# Antibody side chains on the helical face of a DUF3703 protein

A leucine on a helix marked the centre of this site on a bacterial DUF3703 domain-containing protein. Five side chains of the starting antibody Fv gathered around it, while charged and polar target residues lay to either side.

Target sequence: MNHDDGSTLTARILEELTLSDLLVESGDLNLAFHHLERAHVLGQASTYQHTRIHWRMLKIAVKQHSAREIWGQIIRIIGASTKTPFGIYPKGNTGRADVWFFKTMPIPEDLQKILAGK

Starting Fv: VH: EVQLVESGGGLVQPGRSLRLSCTASGFSIRALAMSWVRQAPGKGLEWVAEILSKKHNYHTEYAESVKGRFTISRDDSKSIVYLQMNSLRTEDTALYYCTRDLNVFRDELIPAFSFMDVWGKGTTVTVSS VL: DIQMTQSPSSVSASVGDRVTITCRASQSISDKLNWYQQKPGKAPKLLIYAADLLLSGVPSRFSGSGSGTDFTLTISSLQPEDFASYFCQQTLTRRSTFGGGTKVEME

Here is the predicted structure of the unmutated complex.
Amino acid sequence: MNHDDGSTLTARILEELTLSDLLVESGDLNLAFHHLERAHVLGQASTYQHTRIHWRMLKIAVKQHSAREIWGQIIRIIGASTKTPFGIYPKGNTGRADVWFFKTMPIPEDLQKILAGK
Amino acid sequence: EVQLVESGGGLVQPGRSLRLSCTASGFSIRALAMSWVRQAPGKGLEWVAEILSKKHNYHTEYAESVKGRFTISRDDSKSIVYLQMNSLRTEDTALYYCTRDLNVFRDELIPAFSFMDVWGKGTTVTVSS
Amino acid sequence: DIQMTQSPSSVSASVGDRVTITCRASQSISDKLNWYQQKPGKAPKLLIYAADLLLSGVPSRFSGSGSGTDFTLTISSLQPEDFASYFCQQTLTRRSTFGGGTKVEME
């Protein structure tokens, strides 16, 4: 096993999301957000994953009381749900509000391996 | 800042007992597993004991070398993990580390993966005549 | 318990060298392997979990590979701060075990 929908990539996304949820419950919100950034890089091509990851980022932003991150995530939820089905997304983008919405970014090597099919 | 601080180590004679404490700050241990890992002077790392969170019924596990002599426990309200060490032997001499374990469970007691991302500085236990 | 055999026990290398450390499990552990770095007098520091996933803040020159019984840690271009001991840990079972360690020292 590793996922519910038959994809190794989906399993790795779920693992990052599970780590994020565990860290949110423990109060380690910065590290939790980091795992969402990793999930965002992996899940950008899927409208469902892309949108749900931003929803989780929004929940953390609310717990952190960060108005900038809250607004950034609301905008990104709209963007992910409307643009991702048409293949419009910046590869490698971490999804943080302080990163420009359309900025492409280098994909870390461990995540490149996952995206390539491992 | 996230940190773990161990205390309670010292010099004891074989057969005696010690209780180690590990105090967590900067995070809640309630949802997390916690472990003790020891390192004998000039030697490698040896896992000693693990205690799971309340969600997993505080289930414990011990290395064979310490089973029946050591007891791991936790007080989530105080953010403290304990290691009660009874019937100490000279081979128990080591630097004892407390660790925060991030366990991603696929099964009730068997994690899909697990790792120790936060370590304390350790507390030294010396068992000598 | 699952035995973890690390090799080599020590390696002498120079800054800029590519260093490879191996870890072998006595039975298949899938990808349930972690790598730790320990400098003298310091606590171990996690580098890699699940065989090949880098922890936050770990330099990209560190990489892990392997599955089943044979695993490697690679430092692509050794830096002065990388002289340390390295340990693998299996986490297939709750009674986890560490490898014996590999000391990376200056040539």

Every structure and every effect on binding described here came from a predictive model, and none was measured. Binder residues carry H: for the heavy chain or L: for the light chain, and target residues have no prefix. Numbering runs sequentially along each chain and follows no antibody convention.

The central leucine, L19, was surrounded by H:L102, H:V104, H:F113 and H:F115 from CDR-H3 and by the framework residue L:Y49. Toward the end of the helix, CDR-H1 lay against L22, E25 and S26, and H:R100 formed a salt bridge with D28 in the following loop. The light chain also reached R12, H34 and D110. This Fv was the first working design, meaning the best so far, on which each variant was built and against which it was judged.

## The outer part of CDR-H3

The first variant combined H:N103A and H:R106I, and the computed verdict was probably no real difference in affinity. Asparagine and alanine at H:103 both only grazed L22, and neither arginine nor isoleucine at H:106 held a steady contact, so there was apparently little to lose. Neither mutation was kept.

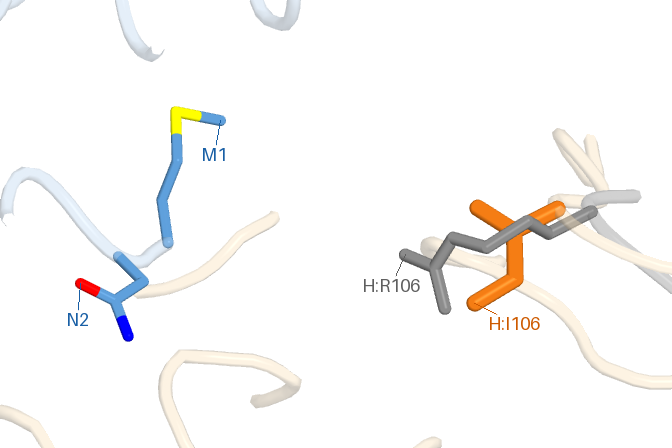
H:R106I is shown with target M1 and N2, with the old side chain in gray, the new one in orange and target residues in blue. These views use one predicted model apiece and draw its polar contacts as dashes; the text follows the consensus of the predictions, so the two can differ.

H:R106I alone was then set against the working design, and its predicted binding was indistinguishable. This time the isoleucine rested on L14, E15 and T18. H:A112 also reached E15, but H:F113 lost its contact with L19. The gains and the loss may have offset each other, and the arginine stayed.

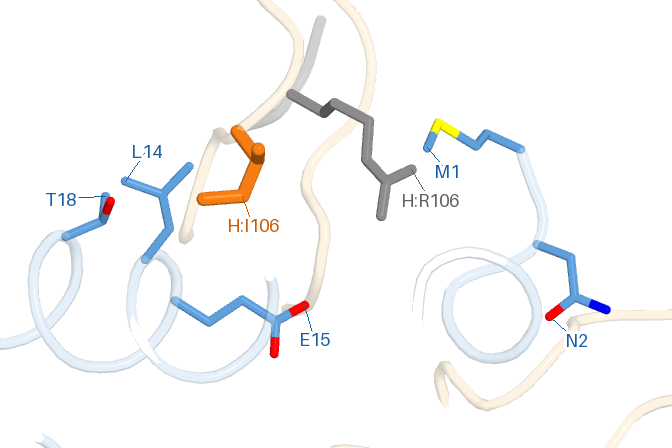
H:R106I is shown with target L14, E15 and T18, along with M1 and N2.

## The end of the helix and its flank

Where H:A31P was made in CDR-H1, predicted affinity climbed. Alanine had touched E25, whereas proline lay against both E25 and S26, and elsewhere L:L53 gained contact with D110. A proline ring adds nonpolar surface and restricts the backbone, and either property could have helped the loop fit the end of the helix. This variant became the working design.

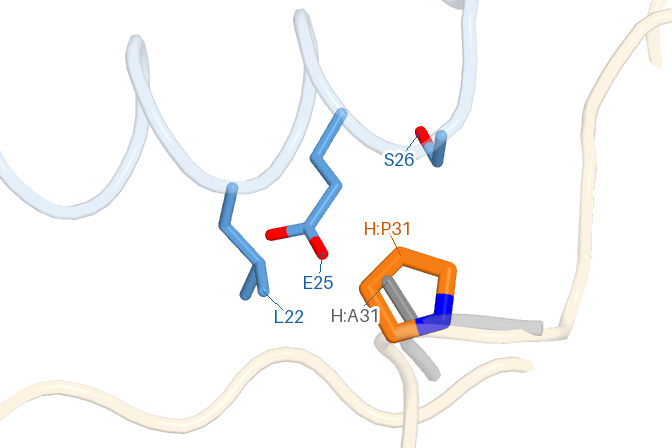
H:A31P is shown with target L22, E25 and S26.

Relative to this new working design, H:R106I made the modelled interaction neither stronger nor weaker. In the proline background, H:R106 formed a salt bridge with E15 but also sat near the positive charge of R12. Isoleucine exchanged that mixture of attraction and repulsion for packing against L14, E15 and T18. The trade appeared even and was not adopted.

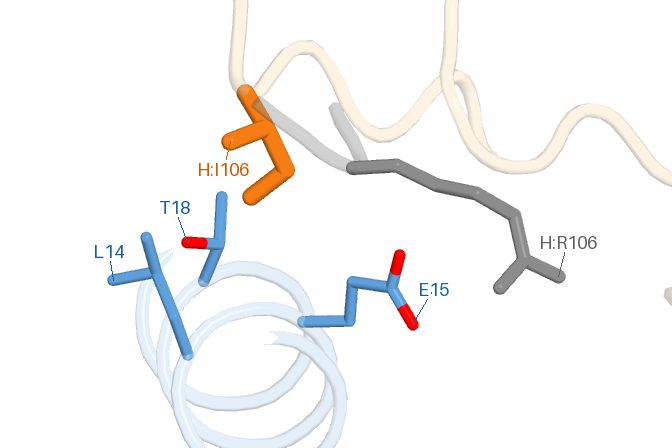
H:R106I is shown with target L14, E15 and T18, with the old binder laid onto the new pose.

Per the model, H:P31G probably impaired recognition of the target. Proline had covered E25 and S26, while glycine only brushed L22 and E25. Glycine has no side chain to pack and leaves the backbone more flexible, so the result fitted both explanations for the advantage of proline over alanine. Proline was retained.

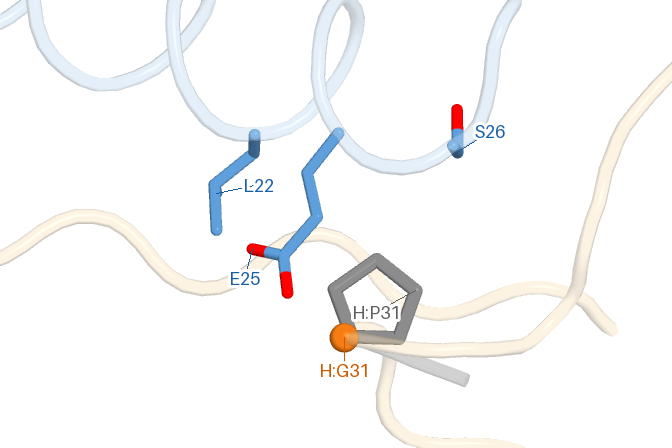
H:P31G is shown with target L22, E25 and S26.

For the neighbouring mutation H:L32E, the prediction read as probably no real change in affinity. Leucine had rested on L22 and S26, but glutamate found no lasting partner, and the pose shifted. H:S28 lost its hydrogen bond and packing with S26, and H:P31 left E25. Meanwhile H:R106, H:A112 and H:F113 gained packing against R12, E15 and E16, respectively. CDR-H3 may thus have made up for what CDR-H1 gave away. The working design kept its leucine.

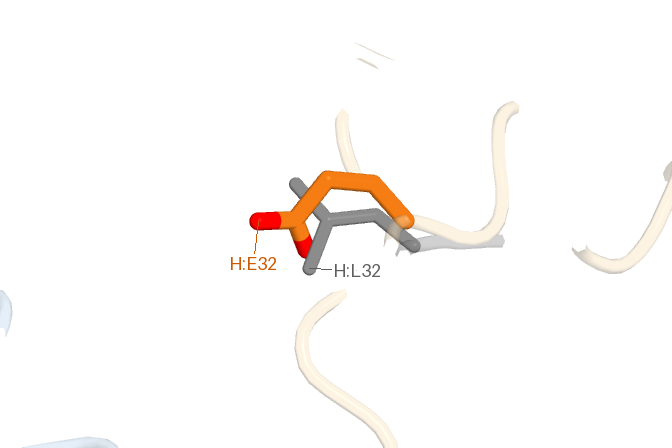
H:L32E is shown with the old binder laid onto the new pose and no target residue close enough to be drawn.

## Around the rim

When H:H56F with H:R106T was compared with the working design, computed binding was about the same. Position H:56, in CDR-H2, made no consistent contact as either histidine or phenylalanine. Threonine at H:106 touched L14, giving up the bridge to E15 along with the closeness to R12, which again looked like an even exchange. Both mutations were dropped.

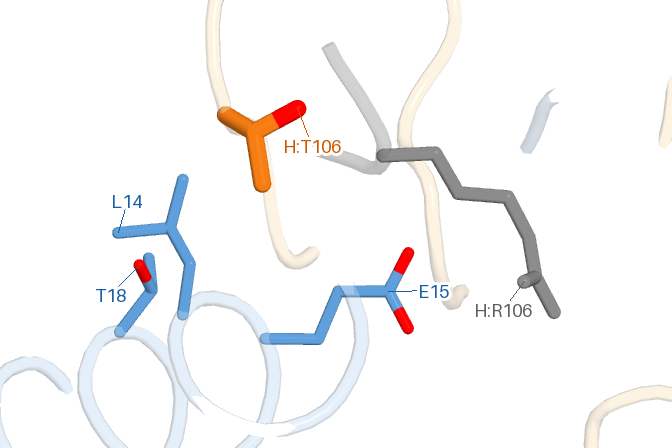
H:R106T is shown with target L14, E15 and T18, with the old binder laid onto the new pose.

With L:S56T in CDR-L2, predicted affinity was preserved. Both small hydroxyl side chains lay against H34, so threonine's extra methyl group brought no new partner. The contact between L:L53 and D110 disappeared at no evident cost. Serine remained in place.

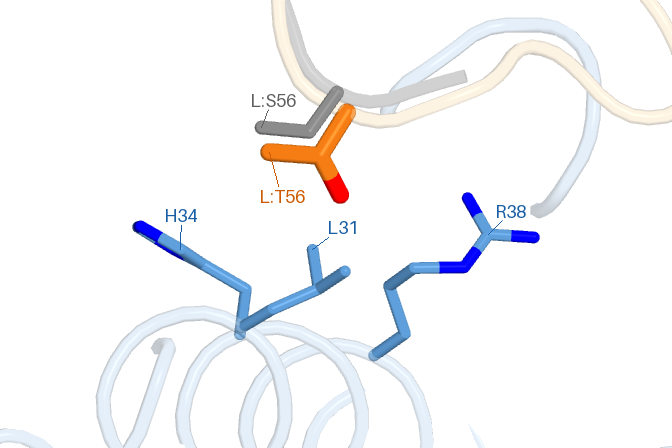
L:S56T is shown with target L31, H34 and R38.

Relative to the working design, H:S28R together with H:A112R made the predicted interaction stronger. In CDR-H1, H:R28 kept serine's packing and backbone-to-backbone hydrogen bond with S26, and added a hydrogen bond to the backbone of E25. In CDR-H3, where H:A112 had made no steady contact, arginine lay along E15 and formed a salt bridge with it, although it also approached R12. L:L53 lost its contact with D110.

Arginine's length and charge suit both the exposed carbonyls at the end of a helix and a surface glutamate. Either mutation could therefore have contributed, and both were carried forward.

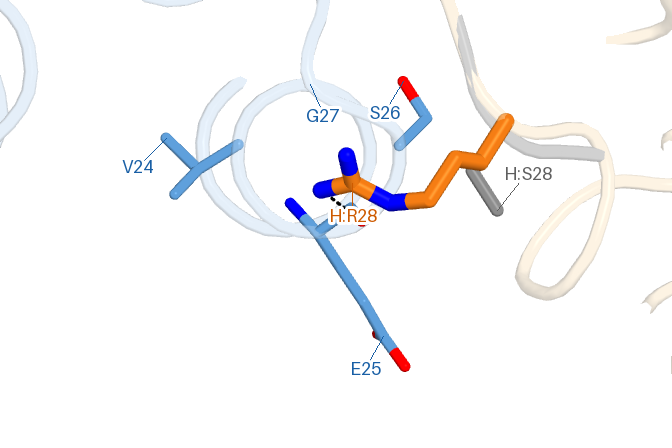
H:S28R is shown with target V24, E25, S26 and G27.

## The charged patch at R12 and E15

According to the model, H:F113H probably left recognition intact. In this working design the phenylalanine lay against E15, and histidine kept that contact while adding a hydrogen bond to it. An exposed hydrogen bond competes with water, which may explain why it brought no net benefit. The mutation was not kept.

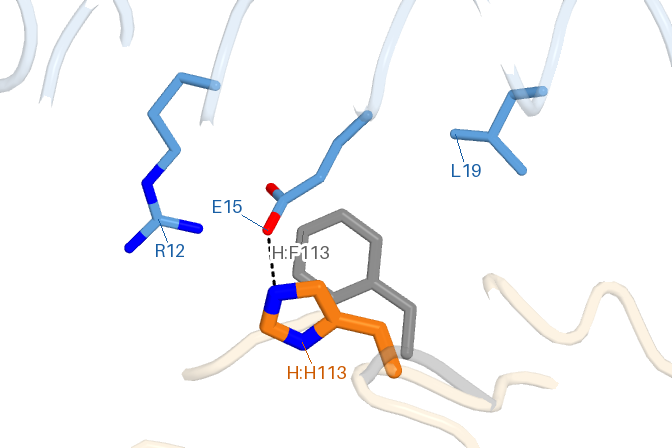
H:F113H is shown with target R12, E15 and L19.

The computed reading of H:F113K with L:D52R was probably no real difference in affinity. Lysine kept the packing against E15 and added a salt bridge, but it came near R12, and H:R106 lost its own bridge to E15. One positive partner seemed simply to have replaced another. Position L:52 only skimmed D110 with either charge, while in CDR-H1, H:F27 gained contact with S26 and H:L32 left L22. The working design was unchanged.

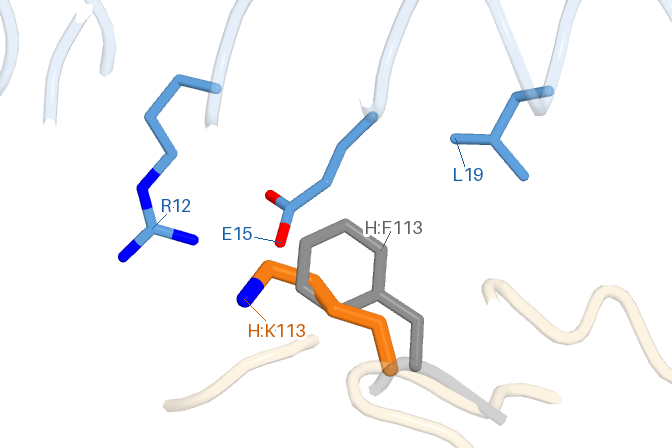
H:F113K is shown with target R12, E15 and L19.

## The CDR-H1 and CDR-L2 edges

A variant carrying H:R28S and L:L55H was set against the working design, and its predicted binding was superior. Returning to serine at H:28 removed the hydrogen bond to E25 but preserved both interactions with S26. In CDR-L2, leucine at L:55 had lacked a steady partner, whereas histidine settled against target L31.

The new ring contact was a plausible source of the gain, though the two mutations were not tested separately. The result did suggest that arginine at H:28 was dispensable. This variant became the working design, with H:P31 and H:R112 still in place.

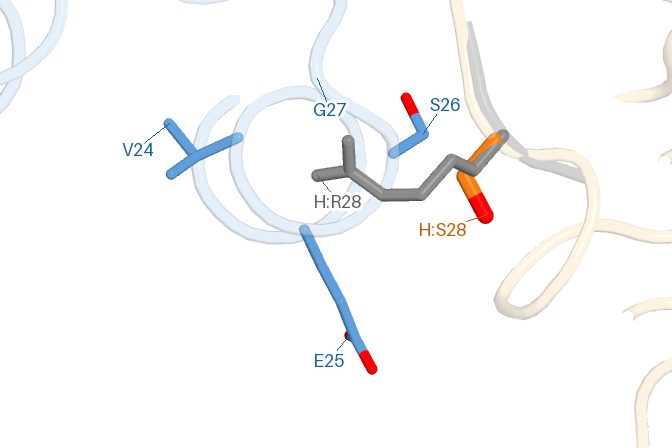
H:R28S is shown with target V24, E25, S26 and G27.

## The L19 patch and its surroundings

Where H:L102I and L:L54G were made together, modelled affinity held steady. Leucine at H:102 had packed against L19 and L23, while isoleucine, which branches nearer the backbone, only grazed L19, L22 and L23. The contacts did not explain why this looser fit carried no cost. The tolerance at L:54 was easier to interpret, since its hydrogen bond to D110 used the backbone and survived in glycine. Neither mutation was retained.

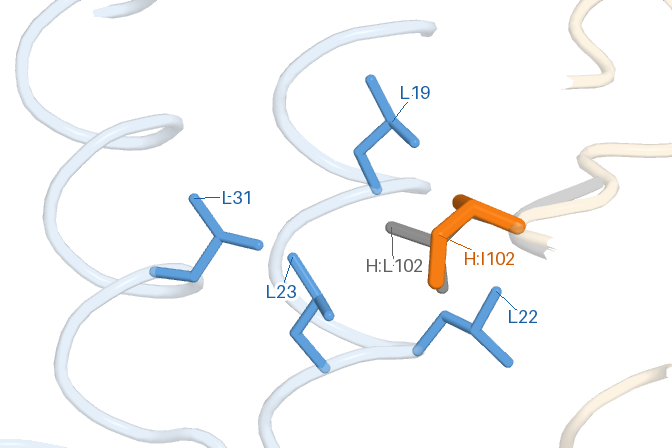
H:L102I is shown with target L19, L22, L23 and L31.

Compared with the working design, H:N103I plus H:F113L made the predicted interaction neither stronger nor weaker. Position H:103 again scarcely reached L22. H:F113 touched both E15 and L19 in this background, and leucine did the same, suggesting that an aromatic ring was unnecessary. Elsewhere, L:D31 gained a salt bridge with R12, H:L32 left L22, and H:R106 moved away from both E15 and R12. The pair was set aside.

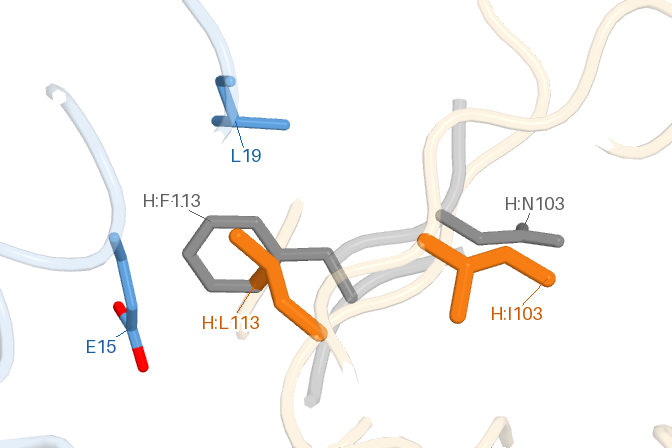
H:F113L and H:N103I are shown with target E15 and L19.

Per the model, H:S28D with H:R106L probably left recognition of the target intact. Aspartate kept the same packing and backbone hydrogen bond with S26 that serine and arginine had made. Leucine at H:106 replaced the charged interactions with packing against L14 and T18, much as isoleucine had. Neither mutation was carried forward.

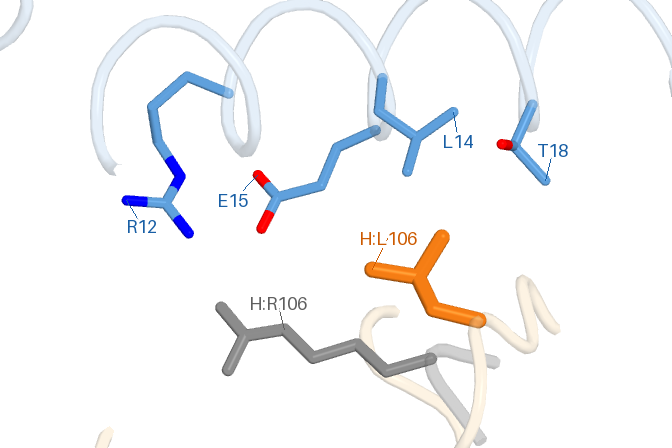
H:R106L is shown with target R12, L14, E15 and T18.

For H:F115I with H:D117G, the prediction was probably no real difference in affinity. Isoleucine took over phenylalanine's contact with L19, and glycine lost aspartate's faint touch on L31. The pose shifted, bringing H:L109 onto L14 and H:I110 onto A11 and E15. H:R106 lost its bridge to E15, and both it and H:R112 moved clear of R12. These changes may have balanced out, and the working design stood.

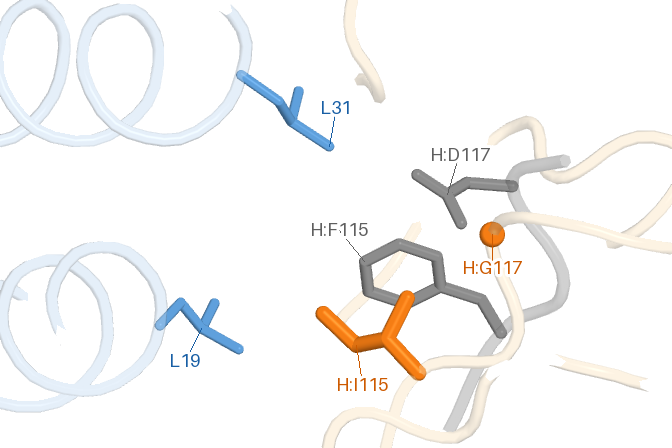
H:F115I and H:D117G are shown with target L19 and L31, with the side chains in close-up.

The charge reversal H:R106E was set against the working design, and its computed binding was indistinguishable. Arginine had bridged to E15 while lying near R12, and glutamate held no steady contact at all. Together with the isoleucine, threonine and leucine variants, this suggested that H:106 contributed little overall. Arginine was left in place.

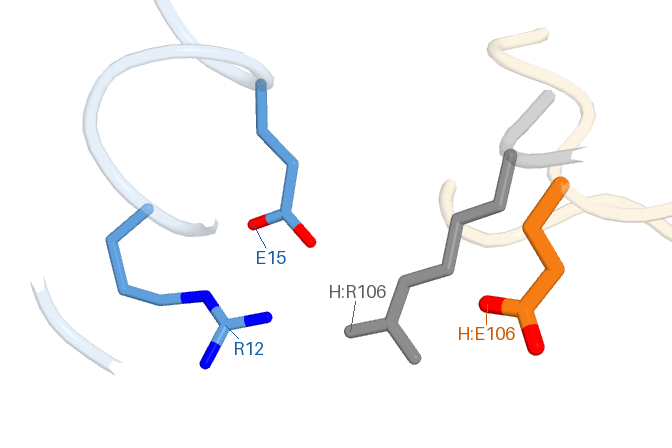
H:R106E is shown with target R12 and E15.

## The interface as a whole

The best design overall was the one obtained with H:R28S and L:L55H, which differed from the start by H:A31P, H:A112R and L:L55H. Its predicted binding was far better than that of the starting Fv, and its interface was modelled with moderate confidence.

Final Fv: VH: EVQLVESGGGLVQPGRSLRLSCTASGFSIRPLAMSWVRQAPGKGLEWVAEILSKKHNYHTEYAESVKGRFTISRDDSKSIVYLQMNSLRTEDTALYYCTRDLNVFRDELIPRFSFMDVWGKGTTVTVSS VL: DIQMTQSPSSVSASVGDRVTITCRASQSISDKLNWYQQKPGKAPKLLIYAADLLHSGVPSRFSGSGSGTDFTLTISSLQPEDFASYFCQQTLTRRSTFGGGTKVEME

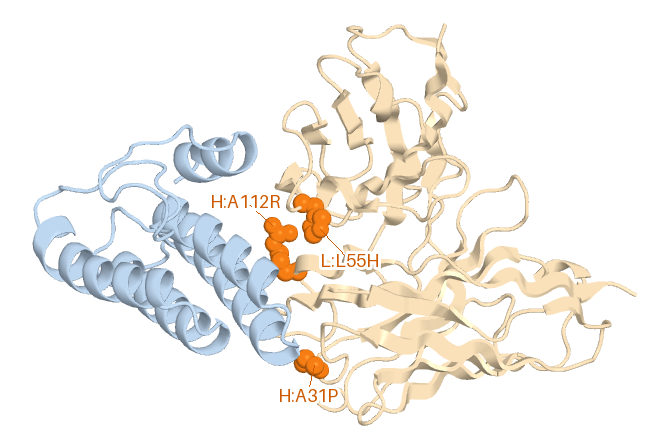
The whole final complex is shown with the target in pale blue, the binder in pale orange and the side chains that differ from the start as orange spheres.

The predictions favored a binder with a nonpolar centre and well-fitted edges. H:L102, H:V104, H:F113 and H:F115 covered L19 and its neighbours. Hydrophobic substitutes were tolerated at H:102, H:113 and H:115, and H:113, beside E15, also accepted histidine or lysine. The salt bridge from H:R100 to D28 was present in both the starting and final designs, but like H:V104 it was never tested by mutation.

At the edges, the clearest preference was for proline at H:31, against E25 and S26. The predictions also favored designs with arginine at H:112 reaching E15 and histidine at L:55 resting on L31, although each arrived alongside another mutation. The hydrogen bonds from H:28 to S26 and from L:54 to D110 used the backbone and tolerated different side chains, while either serine or threonine at L:56 suited H34.

The substitution to avoid was glycine at H:31, and glutamate at H:32 called for caution because it displaced CDR-H1 contacts without a predicted gain. The predictions gave no reward for varying H:106 or for offering E15 another polar partner at H:113, perhaps because that glutamate was already engaged and had the positive charge of R12 close by.